# Antibody Fv substitutions against a RelE/ParE family toxin

The binder covers a helix of the target that mixes acidic and hydrophobic side chains, together with the loop that follows, the N-terminus and the edge of a neighbouring strand. The target is a bacterial RelE/ParE family toxin from a type II toxin-antitoxin system, and the binder is an antibody Fv.

Target sequence: MEFIEFSHFAKNLSLLGDDDEYLDLQLHLMERPESGAVIPGSGGLRKLRWAGSGRGKRGGLRLIYYYVTAEGQILLLHLYAKNEMEDLDSQMTRQLKQLVTEHLV

Starting design: VH: QVQLVQSGAEVKKTGSSVKVSCKASGYSVNDLIFHWVRQAPGQALEWMGHFVPLFDKAKYNDKFKGRVTLTVDRSMSTAYMELSSLRSEDTAMYYCKTTFNFIDYWGQGTMVTVSS VL: DIVMTQSPDSLAVSLGERATINCKSSQSLLGYVAGYNYLTWYQQKPGQPPKLLIYWASSRASGVPDRFSGSGSGTDFTLTISSLQAEDVAVYYCQNYSYRTNTFGQGTKVEIK

The two are predicted to dock like this:
């Protein structure tokens, strides 16, 4: 199993609070790589709702990732707070799908 | 599909140590988290710890801290649990397990009997 | 540490009747995966390793019959066998399973009345 951090994920990694919370996310994905719901029409992008350690007025986090079953890879594509974006828009979905396609070639 | 096959039963004296093996097949050991669970005769299940080969990290139940060592030999695809300073209370069935995609895979168990 | 307490310790139920097992945790089991409780149910028969029945409090594992269901949230959870069959005689365990904590309940023995 290999974790590959893309720019939209890496920019927002601090939303996970600390290294221990990121480890918890990684361990979760190692055991349950298909736990995120497949986003319709995305070519296999998955969305995982992550409650996170950030309490108070902010909502939870959303992880967008792709599981490369043949290679045992998790592509960590995007991480964002719920209160900033309710759903991934179609333009971002297309961009992330393109990144996955380029990675697989 | 993951398969876990454990080493055979052991009879040990108090004060010695035991090393139980758990050979994994059907998947890369680096993609698995190995948990160790024991069960004394007629008693509840007890988690001993886990090992994450990808990060070379172990986590132990504090009850066993200092007596349990968890390792993985990647070349042999085998997880190991070593329990030292054995007591009669350590008489139990010892299991390795892993979970992948909401499916649990358990070893068959290794009976360890500790006598004086 | 999280303490998991099951009730009753043993239960005798007639064939075809409902069996209900309760599990209470000392702390909330709502986990980092939003909306999910890190509560697992196992079935164990003599001489066998435990068999996974329910994960995340209410999700039935693959191959588990429909008569098994899990419910509850936070600290109070229930395993229900809607119509007990002979092969359901076993010890049942609840477990808090997360990547930081791992604790089993003491078990509930289910027998045919």
């Amino acid at each position: 199993m290999e974790f590959i951090e893309f720019s939209h994920f890496a920019k927002n990694l601090s939303l996970l609070g600390d290294d221990d919370e990121y480890l918890d996310l990684q361990l979760h994905l190692m055991e349950r790589p298909e736990s995120g719901a497949v986003i319709p029409g995305s070519g296999g992008l998955r969305k995982l709702r992550w409650a996170g350690s950030g309490r108070g007025k902010r909502g939870g986090l959303r992880l967008i990732y792709y599981y490369v079953t043949a290679e045992g890879q998790i592509l960590l594509l995007h991480l964002y707070a719920k209160n900033e974006m309710e759903d991934l828009d179609s333009q971002m979905t297309r961009q992330l799908k393109q990144l996955v396609t380029e990675h697989l070639v | 599909q993951v398969q876990l096959v454990q080493s055979g039963a052991e009879v040990k004296k108090t004060g010695s140590s035991v090393k139980v093996s758990c050979k994994a097949s059907g998947y890369s050991v680096n993609d698995l988290i190995f948990h160790w669970v024991r069960q004394a005769p007629g008693q509840a299940l007890e988690w001993m710890g886990h090992f994450v080969p990808l990060f070379d990290k172990a986590k132990y139940n504090d009850k066993f801290k200092g007596r349990v060592t968890l390792t993985v030999d990647r070349s042999m695809s085998t997880a190991y649990m070593e329990l030292s300073s054995l007591r009669s209370e350590d008489t139990a069935m010892y299991y390795c397990k892993t979970t992948f995609n909401f499916i649990d895979y358990w070893g068959q168990g290794t009976m360890v009997t500790v006598s004086s | 540490d999280i303490v998991m307490t099951q009730s009753p310790d043993s239960l005798a139920v007639s064939l075809g009747e409902r069996a209900t097992i309760n599990c209470k945790s000392s702390q909330s089991l709502l986990g980092y995966v939003a909306g999910y409780n890190y509560l697992t149910w196992y079935q164990q028969k003599p001489g066998q390793p435990p068999k996974l029945l329910i994960y995340w409090a209410s999700s039935r594992a693959s191959g588990v019959p429909d008569r098994f269901s899990g419910s509850g949230s936070g600290t109070d959870f229930t395993l229900t066998i809607s119509s007990l069959q002979a092969e359901d005689v076993a010890v049942y365990y609840c477990q808090n399973y997360s990547y930081r904590t791992n604790t089993f309940g003491q078990g509930t023995k289910v027998e045919i009345k």

All structures and outcomes here are computed, and none is measured. Numbering runs sequentially along each chain, not by an antibody scheme. Each step modifies the working design, the best so far, and is compared with it.

## 1. Heavy-chain Asp31 to Thr, light-chain Tyr99 to His

Asp31, in CDR-H1, rests on target Met1 and hydrogen-bonds to its backbone. Tyr99, in CDR-L3, contacts target Leu27, His28 and Glu31, with a hydrogen bond to His28.

The modelled interface improves, and both substitutions enter the working design. Thr31 touches Met1 without the hydrogen bond, while His99 lies against Leu27 and Glu31 and bonds to the His28 backbone. These contacts do not readily explain the gain.

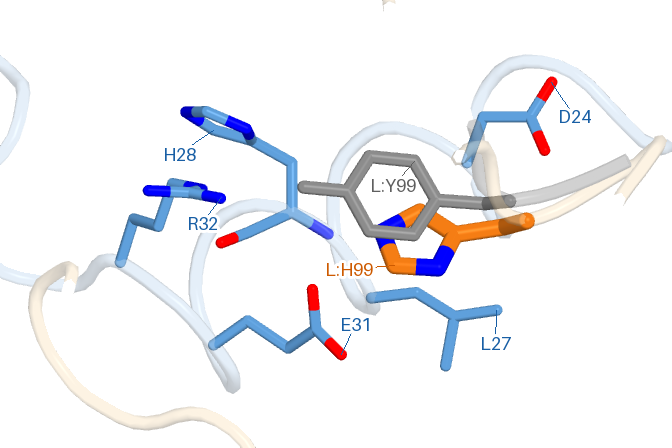
Light-chain Tyr99 to His near target Leu27, His28 and Glu31, with the old side chain gray, the new one orange and target residues blue. In every panel, a dashed line is a polar contact in that particular model; the description keeps to bonds found in a majority of the models.

## 2. Heavy-chain Phe55 to Tyr, light-chain Tyr32 to Trp

Phe55, in CDR-H2, covers target Phe3, Leu23, Gln26 and Leu27. Tyr32, in CDR-L1, spans target Glu21, Asp24, Trp50, Gly52 and Ser53 and pairs with the Ala51 backbone.

Predicted binding is essentially unchanged, so the working design stands. Tyr55 hydrogen-bonds to Gln26 but leaves Phe3 and Leu27; Trp32 keeps the old contacts and bonds to Asp24. Polar gains may offset lost hydrophobic packing.

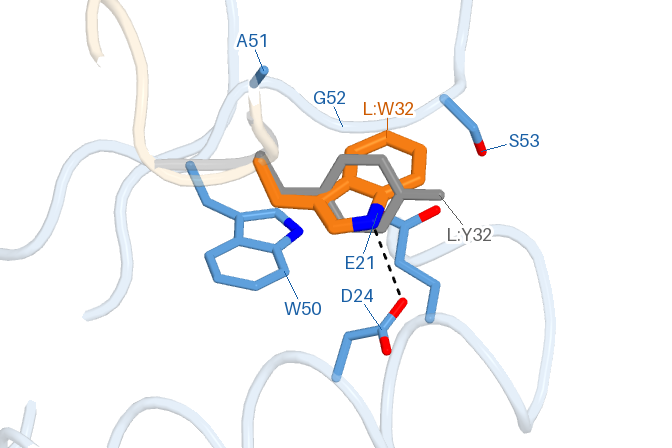
Light-chain Tyr32 to Trp near target Glu21, Asp24 and Trp50.

## 3. Heavy-chain Asn101 to His, light-chain Val33 to Pro

Asn101, in CDR-H3, pairs with the backbone of target Glu31, touches Pro33 and hydrogen-bonds to Glu34. Val33, in CDR-L1, sits against target His28 and Trp50.

The pair is predicted to impair binding and is dropped. His101 exchanges the Glu34 bond for one to target Tyr67. Pro33 of the light chain leaves His28 and takes over the Ala51 backbone bond from light-chain Tyr32, which also loses Trp50, suggesting that proline distorts the loop.

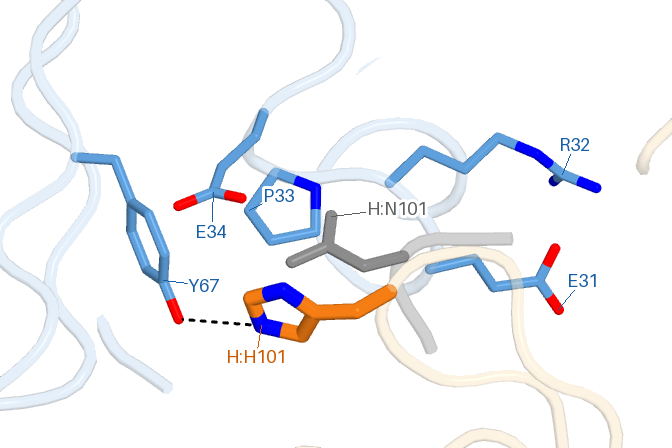
Heavy-chain Asn101 to His near target Glu31, Glu34 and Tyr67.

## 4. Heavy-chain Phe55 to Leu, light-chain Trp56 to Tyr

Phe55 lies on the target patch around Phe3, Leu23 and Leu27. Trp56, in CDR-L2, contacts target His28 and Arg32.

The modelled interface deteriorates, and neither substitution is kept. Leu55 only grazes Leu23 and Leu27, and Tyr56 retains just Arg32. Both smaller side chains probably bury less surface.

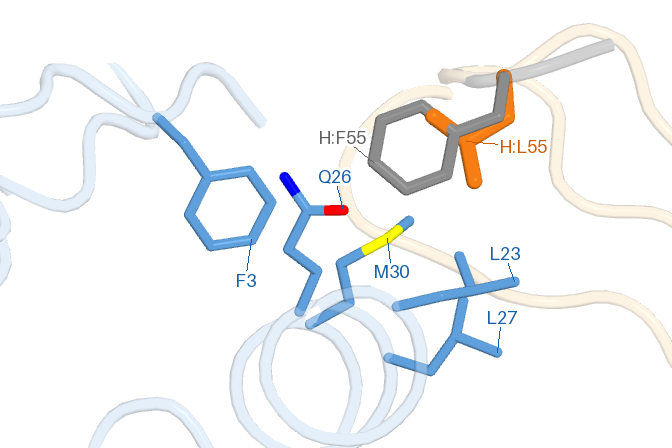
Heavy-chain Phe55 to Leu near target Phe3, Leu23 and Leu27.

## 5. Heavy-chain Asn101 to Asp and Phe102 to Leu, light-chain Tyr32 to Lys

Asn101 bonds to target Glu31 and Glu34, and neighbouring Phe102 leans on target Arg32 and Ser35. Tyr32 stretches from the target helix to Trp50 and its adjoining loop.

This combination is predicted to diminish binding sharply and is discarded. Asp101 loses both hydrogen bonds and puts a negative charge beside Glu34, while Leu102 loses Ser35. Lys32 forms a salt bridge with target Glu21 but covers less surface. Repulsion and thinner packing plausibly both contribute.

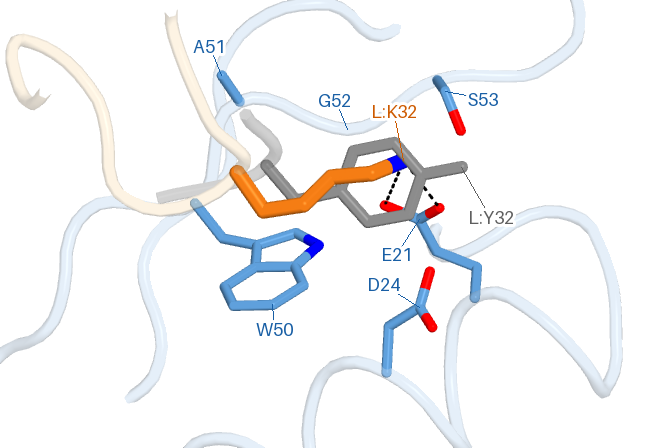
Light-chain Tyr32 to Lys near target Glu21, Asp24 and Trp50.

## 6. Heavy-chain Asn101 to Thr, light-chain Ala34 to Val

The Asn101 side chain reaches target Glu34. Ala34, in CDR-L1, touches target Arg49 and pairs with its backbone.

A large deterioration of the modelled interface follows, leaving the working design as it was. Thr101 keeps the backbone bond to target Glu31 but loses Glu34, perhaps because it is too short. Val34 adds contacts with target Trp50 and Ala51, which may reflect crowding.

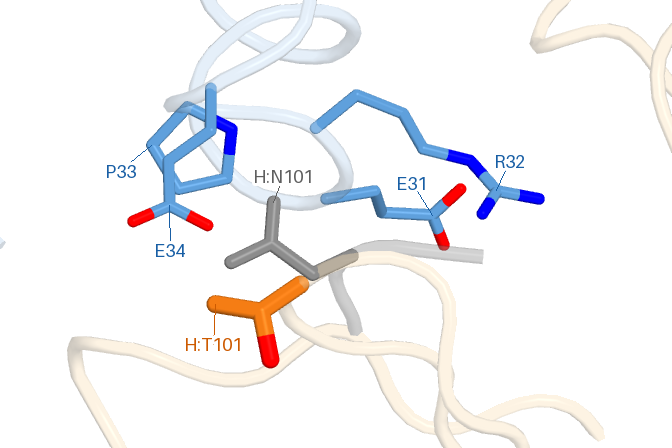
Heavy-chain Asn101 to Thr near target Glu31, Pro33 and Glu34.

## 7. Heavy-chain Thr31 to Asp and Asn101 to Phe

Thr31 touches target Met1, and Asn101 hydrogen-bonds to target Glu31 and Glu34.

The substitutions are predicted to impair binding severely and are rejected. The complex cannot be modelled with confidence, so no new contacts can be assigned. Because the starting design accommodates Asp31, suspicion falls on Phe101, which is bulky and has no side-chain donor for Glu34.

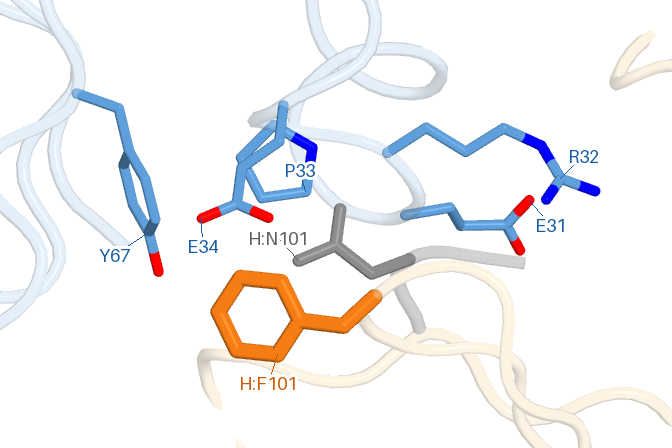
Heavy-chain Asn101 to Phe near target Glu31, Pro33 and Glu34.

## 8. Light-chain Tyr32 to Ile and Ala34 to Met

Tyr32 covers target Glu21, Asp24, Trp50, Gly52 and Ser53, while Ala34 sits against target Arg49.

Binding is predicted to diminish, and the pair is set aside. Both backbone bonds survive, but Ile32 packs only against Asp24 and Trp50, and Met34 spreads onto Trp50 and target Ala51. The extra bulk apparently cannot replace the reach of an aromatic ring.

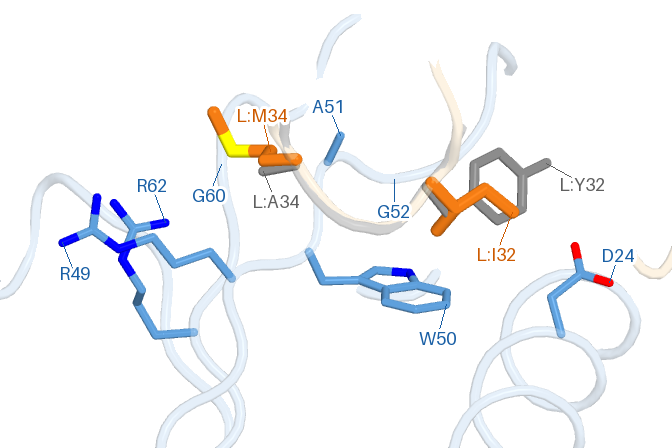
Light-chain Tyr32 to Ile and Ala34 to Met near target Asp24, Arg49 and Trp50.

## 9. Light-chain Tyr55 to Gly and Tyr97 to Phe

Tyr55, a framework residue, brushes target Arg32. Tyr97, in CDR-L3, contacts and hydrogen-bonds to target Glu31.

The modelled interface deteriorates markedly, so both tyrosines stay. Gly55 makes no lasting contact, and Phe97 merely skims Arg32. The missing hydroxyl bond to Glu31 is a likely cause, although glycine may also remove support from nearby loops.

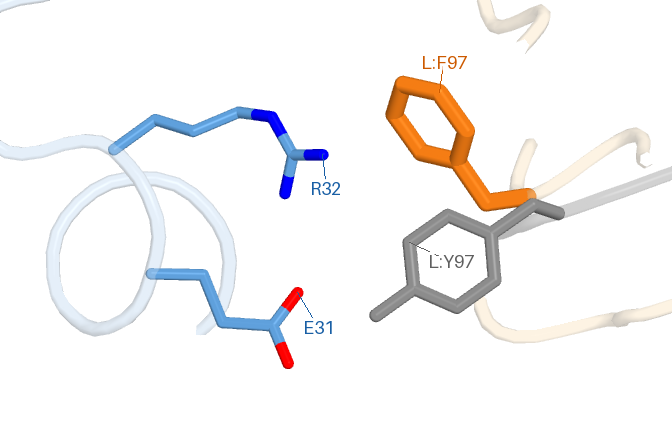
Light-chain Tyr97 to Phe near target Glu31 and Arg32.

## 10. Heavy-chain His35 to Asn and Phe102 to Glu

His35, in CDR-H1, has only marginal contact with target Glu31 in this model. Phe102 rests on target Arg32 and Ser35.

The pair is predicted to impair binding and is not retained. Asn35 remains marginal, while Glu102 forms a salt bridge with Arg32 and loses Ser35. A charge pair, costly to desolvate, may be worth less here than aromatic packing.

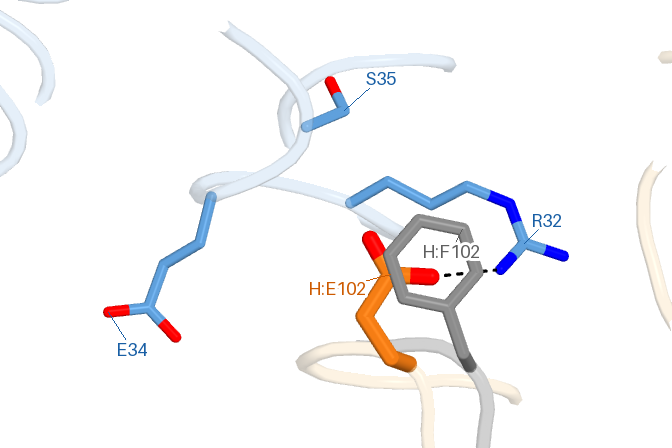
Heavy-chain Phe102 to Glu near target Arg32, Glu34 and Ser35.

## 11. Light-chain Tyr97 to Lys and Arg100 to Glu

Tyr97 bonds to target Glu31. Arg100, also in CDR-L3, forms salt bridges with target Asp18 and Asp24.

Predicted binding diminishes greatly, and the working design is unaltered. Lys97 scarcely reaches Glu31 despite its complementary charge, and Glu100 has no stable contact. Losing both anchors on the acidic surface probably loosens the fit; heavy-chain Phe55 also leaves target Leu27.

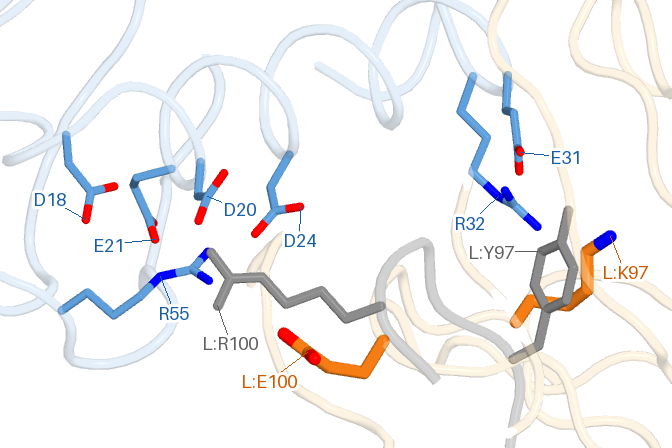
Light-chain Arg100 to Glu and Tyr97 to Lys near target Asp18, Asp24 and Glu31.

## 12. Heavy-chain Val52 to Leu, light-chain Ala34 to Leu

Val52, in CDR-H2, nestles against target Leu27 and Met30. Ala34 pairs with the backbone of target Arg49.

The modelled interface deteriorates severely, and both substitutions are dropped. No reliable binding arrangement emerges. Either larger side chain could overfill a snug site, but this remains conjecture.

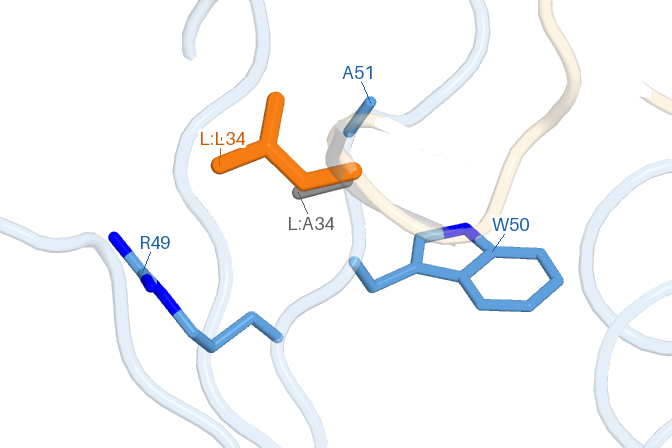
Light-chain Ala34 to Leu near target Arg49, Trp50 and Ala51.

## 13. Light-chain Tyr38 to Asp and Ser59 to Thr

Neither Tyr38, in CDR-L1, nor Ser59, in CDR-L2, touches the target consistently.

Together the substitutions are predicted to boost binding, and they join the working design. The new residues also lack stable contacts, and light-chain Trp56 leaves target His28. The contacts do not account for the gain, which may be indirect.

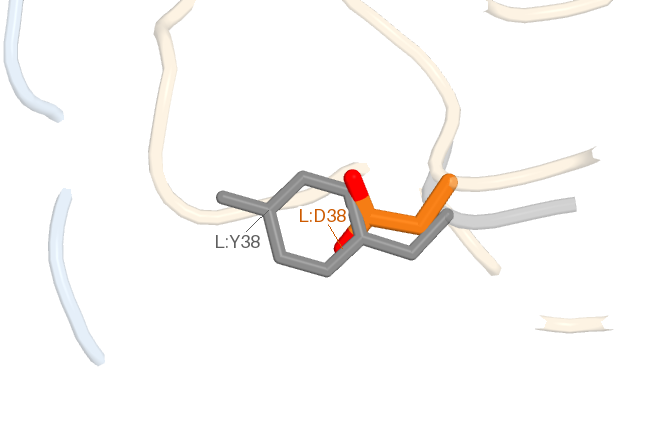
Light-chain Tyr38 to Asp, with no target residue close enough to be drawn.

## 14. Heavy-chain Thr99 to Val, light-chain His99 to Tyr and Asn102 to Gln

Thr99, in CDR-H3, grazes target Glu31. His99 contacts target Leu27 and Glu31 and bonds to the His28 backbone. Asn102, in CDR-L3, has no steady contact.

The modelled interface improves, and all three substitutions are carried forward. Val99 packs against Glu31, the restored Tyr99 lies on Leu27 and His28 and hydrogen-bonds to the latter, and Gln102 stays clear. Light-chain Arg100 gains a salt bridge with target Glu21. A closer fit along the helix may be responsible, though no single substitution can be credited.

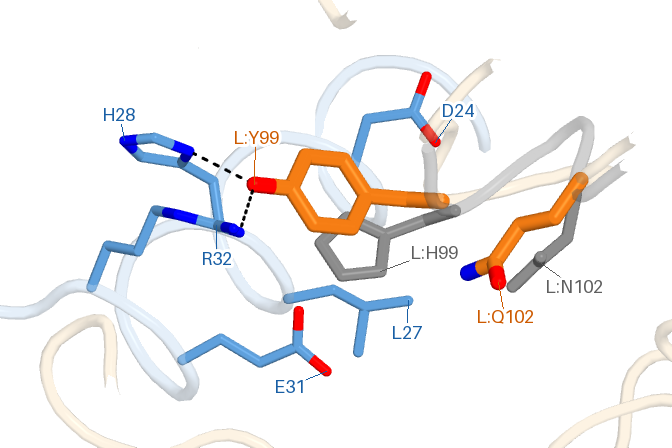
Light-chain His99 to Tyr and Asn102 to Gln, with target Leu27, His28 and Glu31.

## 15. Heavy-chain Phe100 to Thr, light-chain Ser28 to Gly and Leu29 to Phe

Phe100, in CDR-H3, rests on target Pro33. Ser28 and Leu29, in CDR-L1, make no persistent contact.

The modelled interface holds about level, so the working design stands. Thr100 only brushes target Glu31, and Gly28 and Phe29 remain uninvolved. New interactions, including a salt bridge from light-chain Asp38 to target Arg32, may compensate for the lost ring.

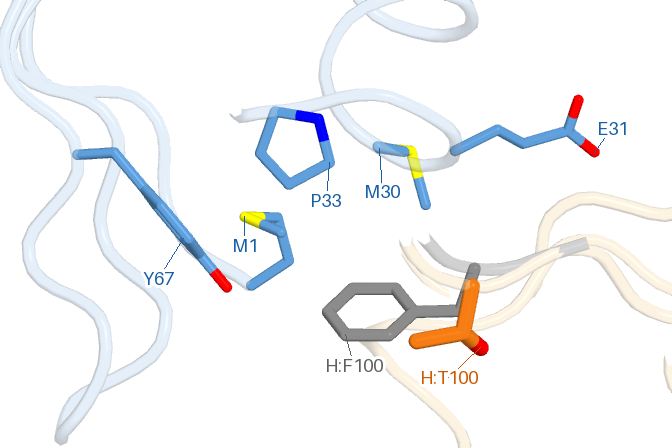
Heavy-chain Phe100 to Thr near target Glu31 and Pro33.

## 16. Heavy-chain Thr31 to Asp and Val99 to Thr, light-chain Ala34 to Pro

Thr31 touches target Met1, Val99 contacts target Glu31, and Ala34 bonds to the backbone of target Arg49.

These substitutions are predicted to diminish binding and are not adopted. Asp31 regains its bond to the Met1 backbone, but Thr99 barely reaches Glu31. Pro34 loses the Arg49 bond, probably because proline has no amide hydrogen, and light-chain Tyr32 loses its backbone bond to target Gly52.

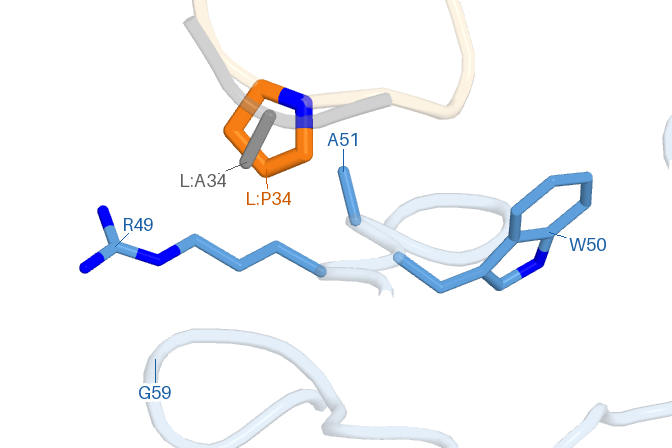
Light-chain Ala34 to Pro near target Arg49, Trp50 and Ala51.

## 17. Light-chain Tyr32 to Trp, Tyr97 to Lys and Arg100 to Lys

Tyr32 covers target Asp24 and Trp50 and pairs with the Ala51 and Gly52 backbones. Tyr97 bonds to target Glu31, and Arg100 forms salt bridges with target Glu21 and Asp24.

The modelled interface deteriorates sharply, and the set is discarded. Trp32 keeps its packing but loses the Gly52 bond, and neither lysine holds a contact. Since Trp32 appears tolerated in step 2, the lysines are the likelier cause: positive charge alone seems insufficient.

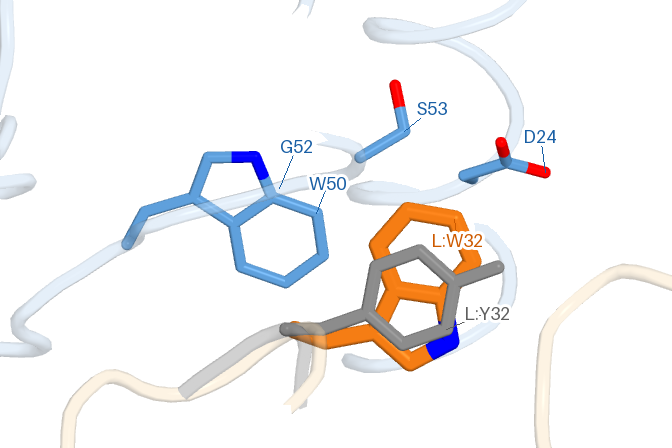
Light-chain Tyr32 to Trp near target Asp24, Trp50 and Gly52.

## The resulting design

The best design comes from step 14. It has a confidently modelled interface and is predicted to improve binding greatly over the start. It carries heavy-chain Thr31 and Val99 and light-chain Asp38, Thr59 and Gln102.

Final design: VH: QVQLVQSGAEVKKTGSSVKVSCKASGYSVNTLIFHWVRQAPGQALEWMGHFVPLFDKAKYNDKFKGRVTLTVDRSMSTAYMELSSLRSEDTAMYYCKTVFNFIDYWGQGTMVTVSS VL: DIVMTQSPDSLAVSLGERATINCKSSQSLLGYVAGYNDLTWYQQKPGQPPKLLIYWASTRASGVPDRFSGSGSGTDFTLTISSLQAEDVAVYYCQNYSYRTQTFGQGTKVEIK

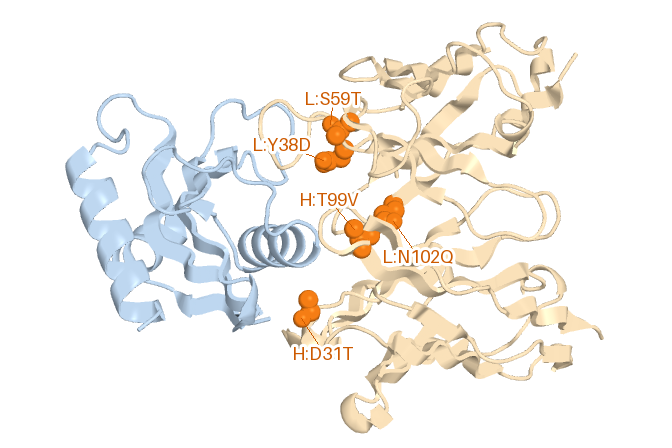
The final complex, with the target pale blue, the binder pale orange and side chains that differ from the start as orange spheres.

## What this target wants from a binder

The predictions favor hydrophobic cover for target Phe3, Leu23, Leu27 and Met30, supplied by heavy-chain Ile33, Val52, Leu54 and an aromatic ring at position 55. The acidic residues call for well-placed hydrogen-bond donors: heavy-chain His35 and light-chain Tyr97 for target Glu31, heavy-chain Asn101 for target Glu34, and light-chain Arg100 for target Glu21 and Asp24. Heavy-chain Phe102 suits target Arg32, and light-chain Tyr99 suits target Leu27 and His28. Along the target strand and loop from Arg49 to Ser53, the models prefer backbone pairing, with an aromatic residue at light-chain 32, valine at 33 and a small alanine at 34.

Substitutions are tested only in combination, so individual effects remain inferences. With that caveat, the predictions disfavor replacing heavy-chain Asn101, placing negative charge beside the target's acidic residues, substituting lysine for the CDR-L3 donors, enlarging light-chain Ala34, and putting proline at light-chain 33 or 34.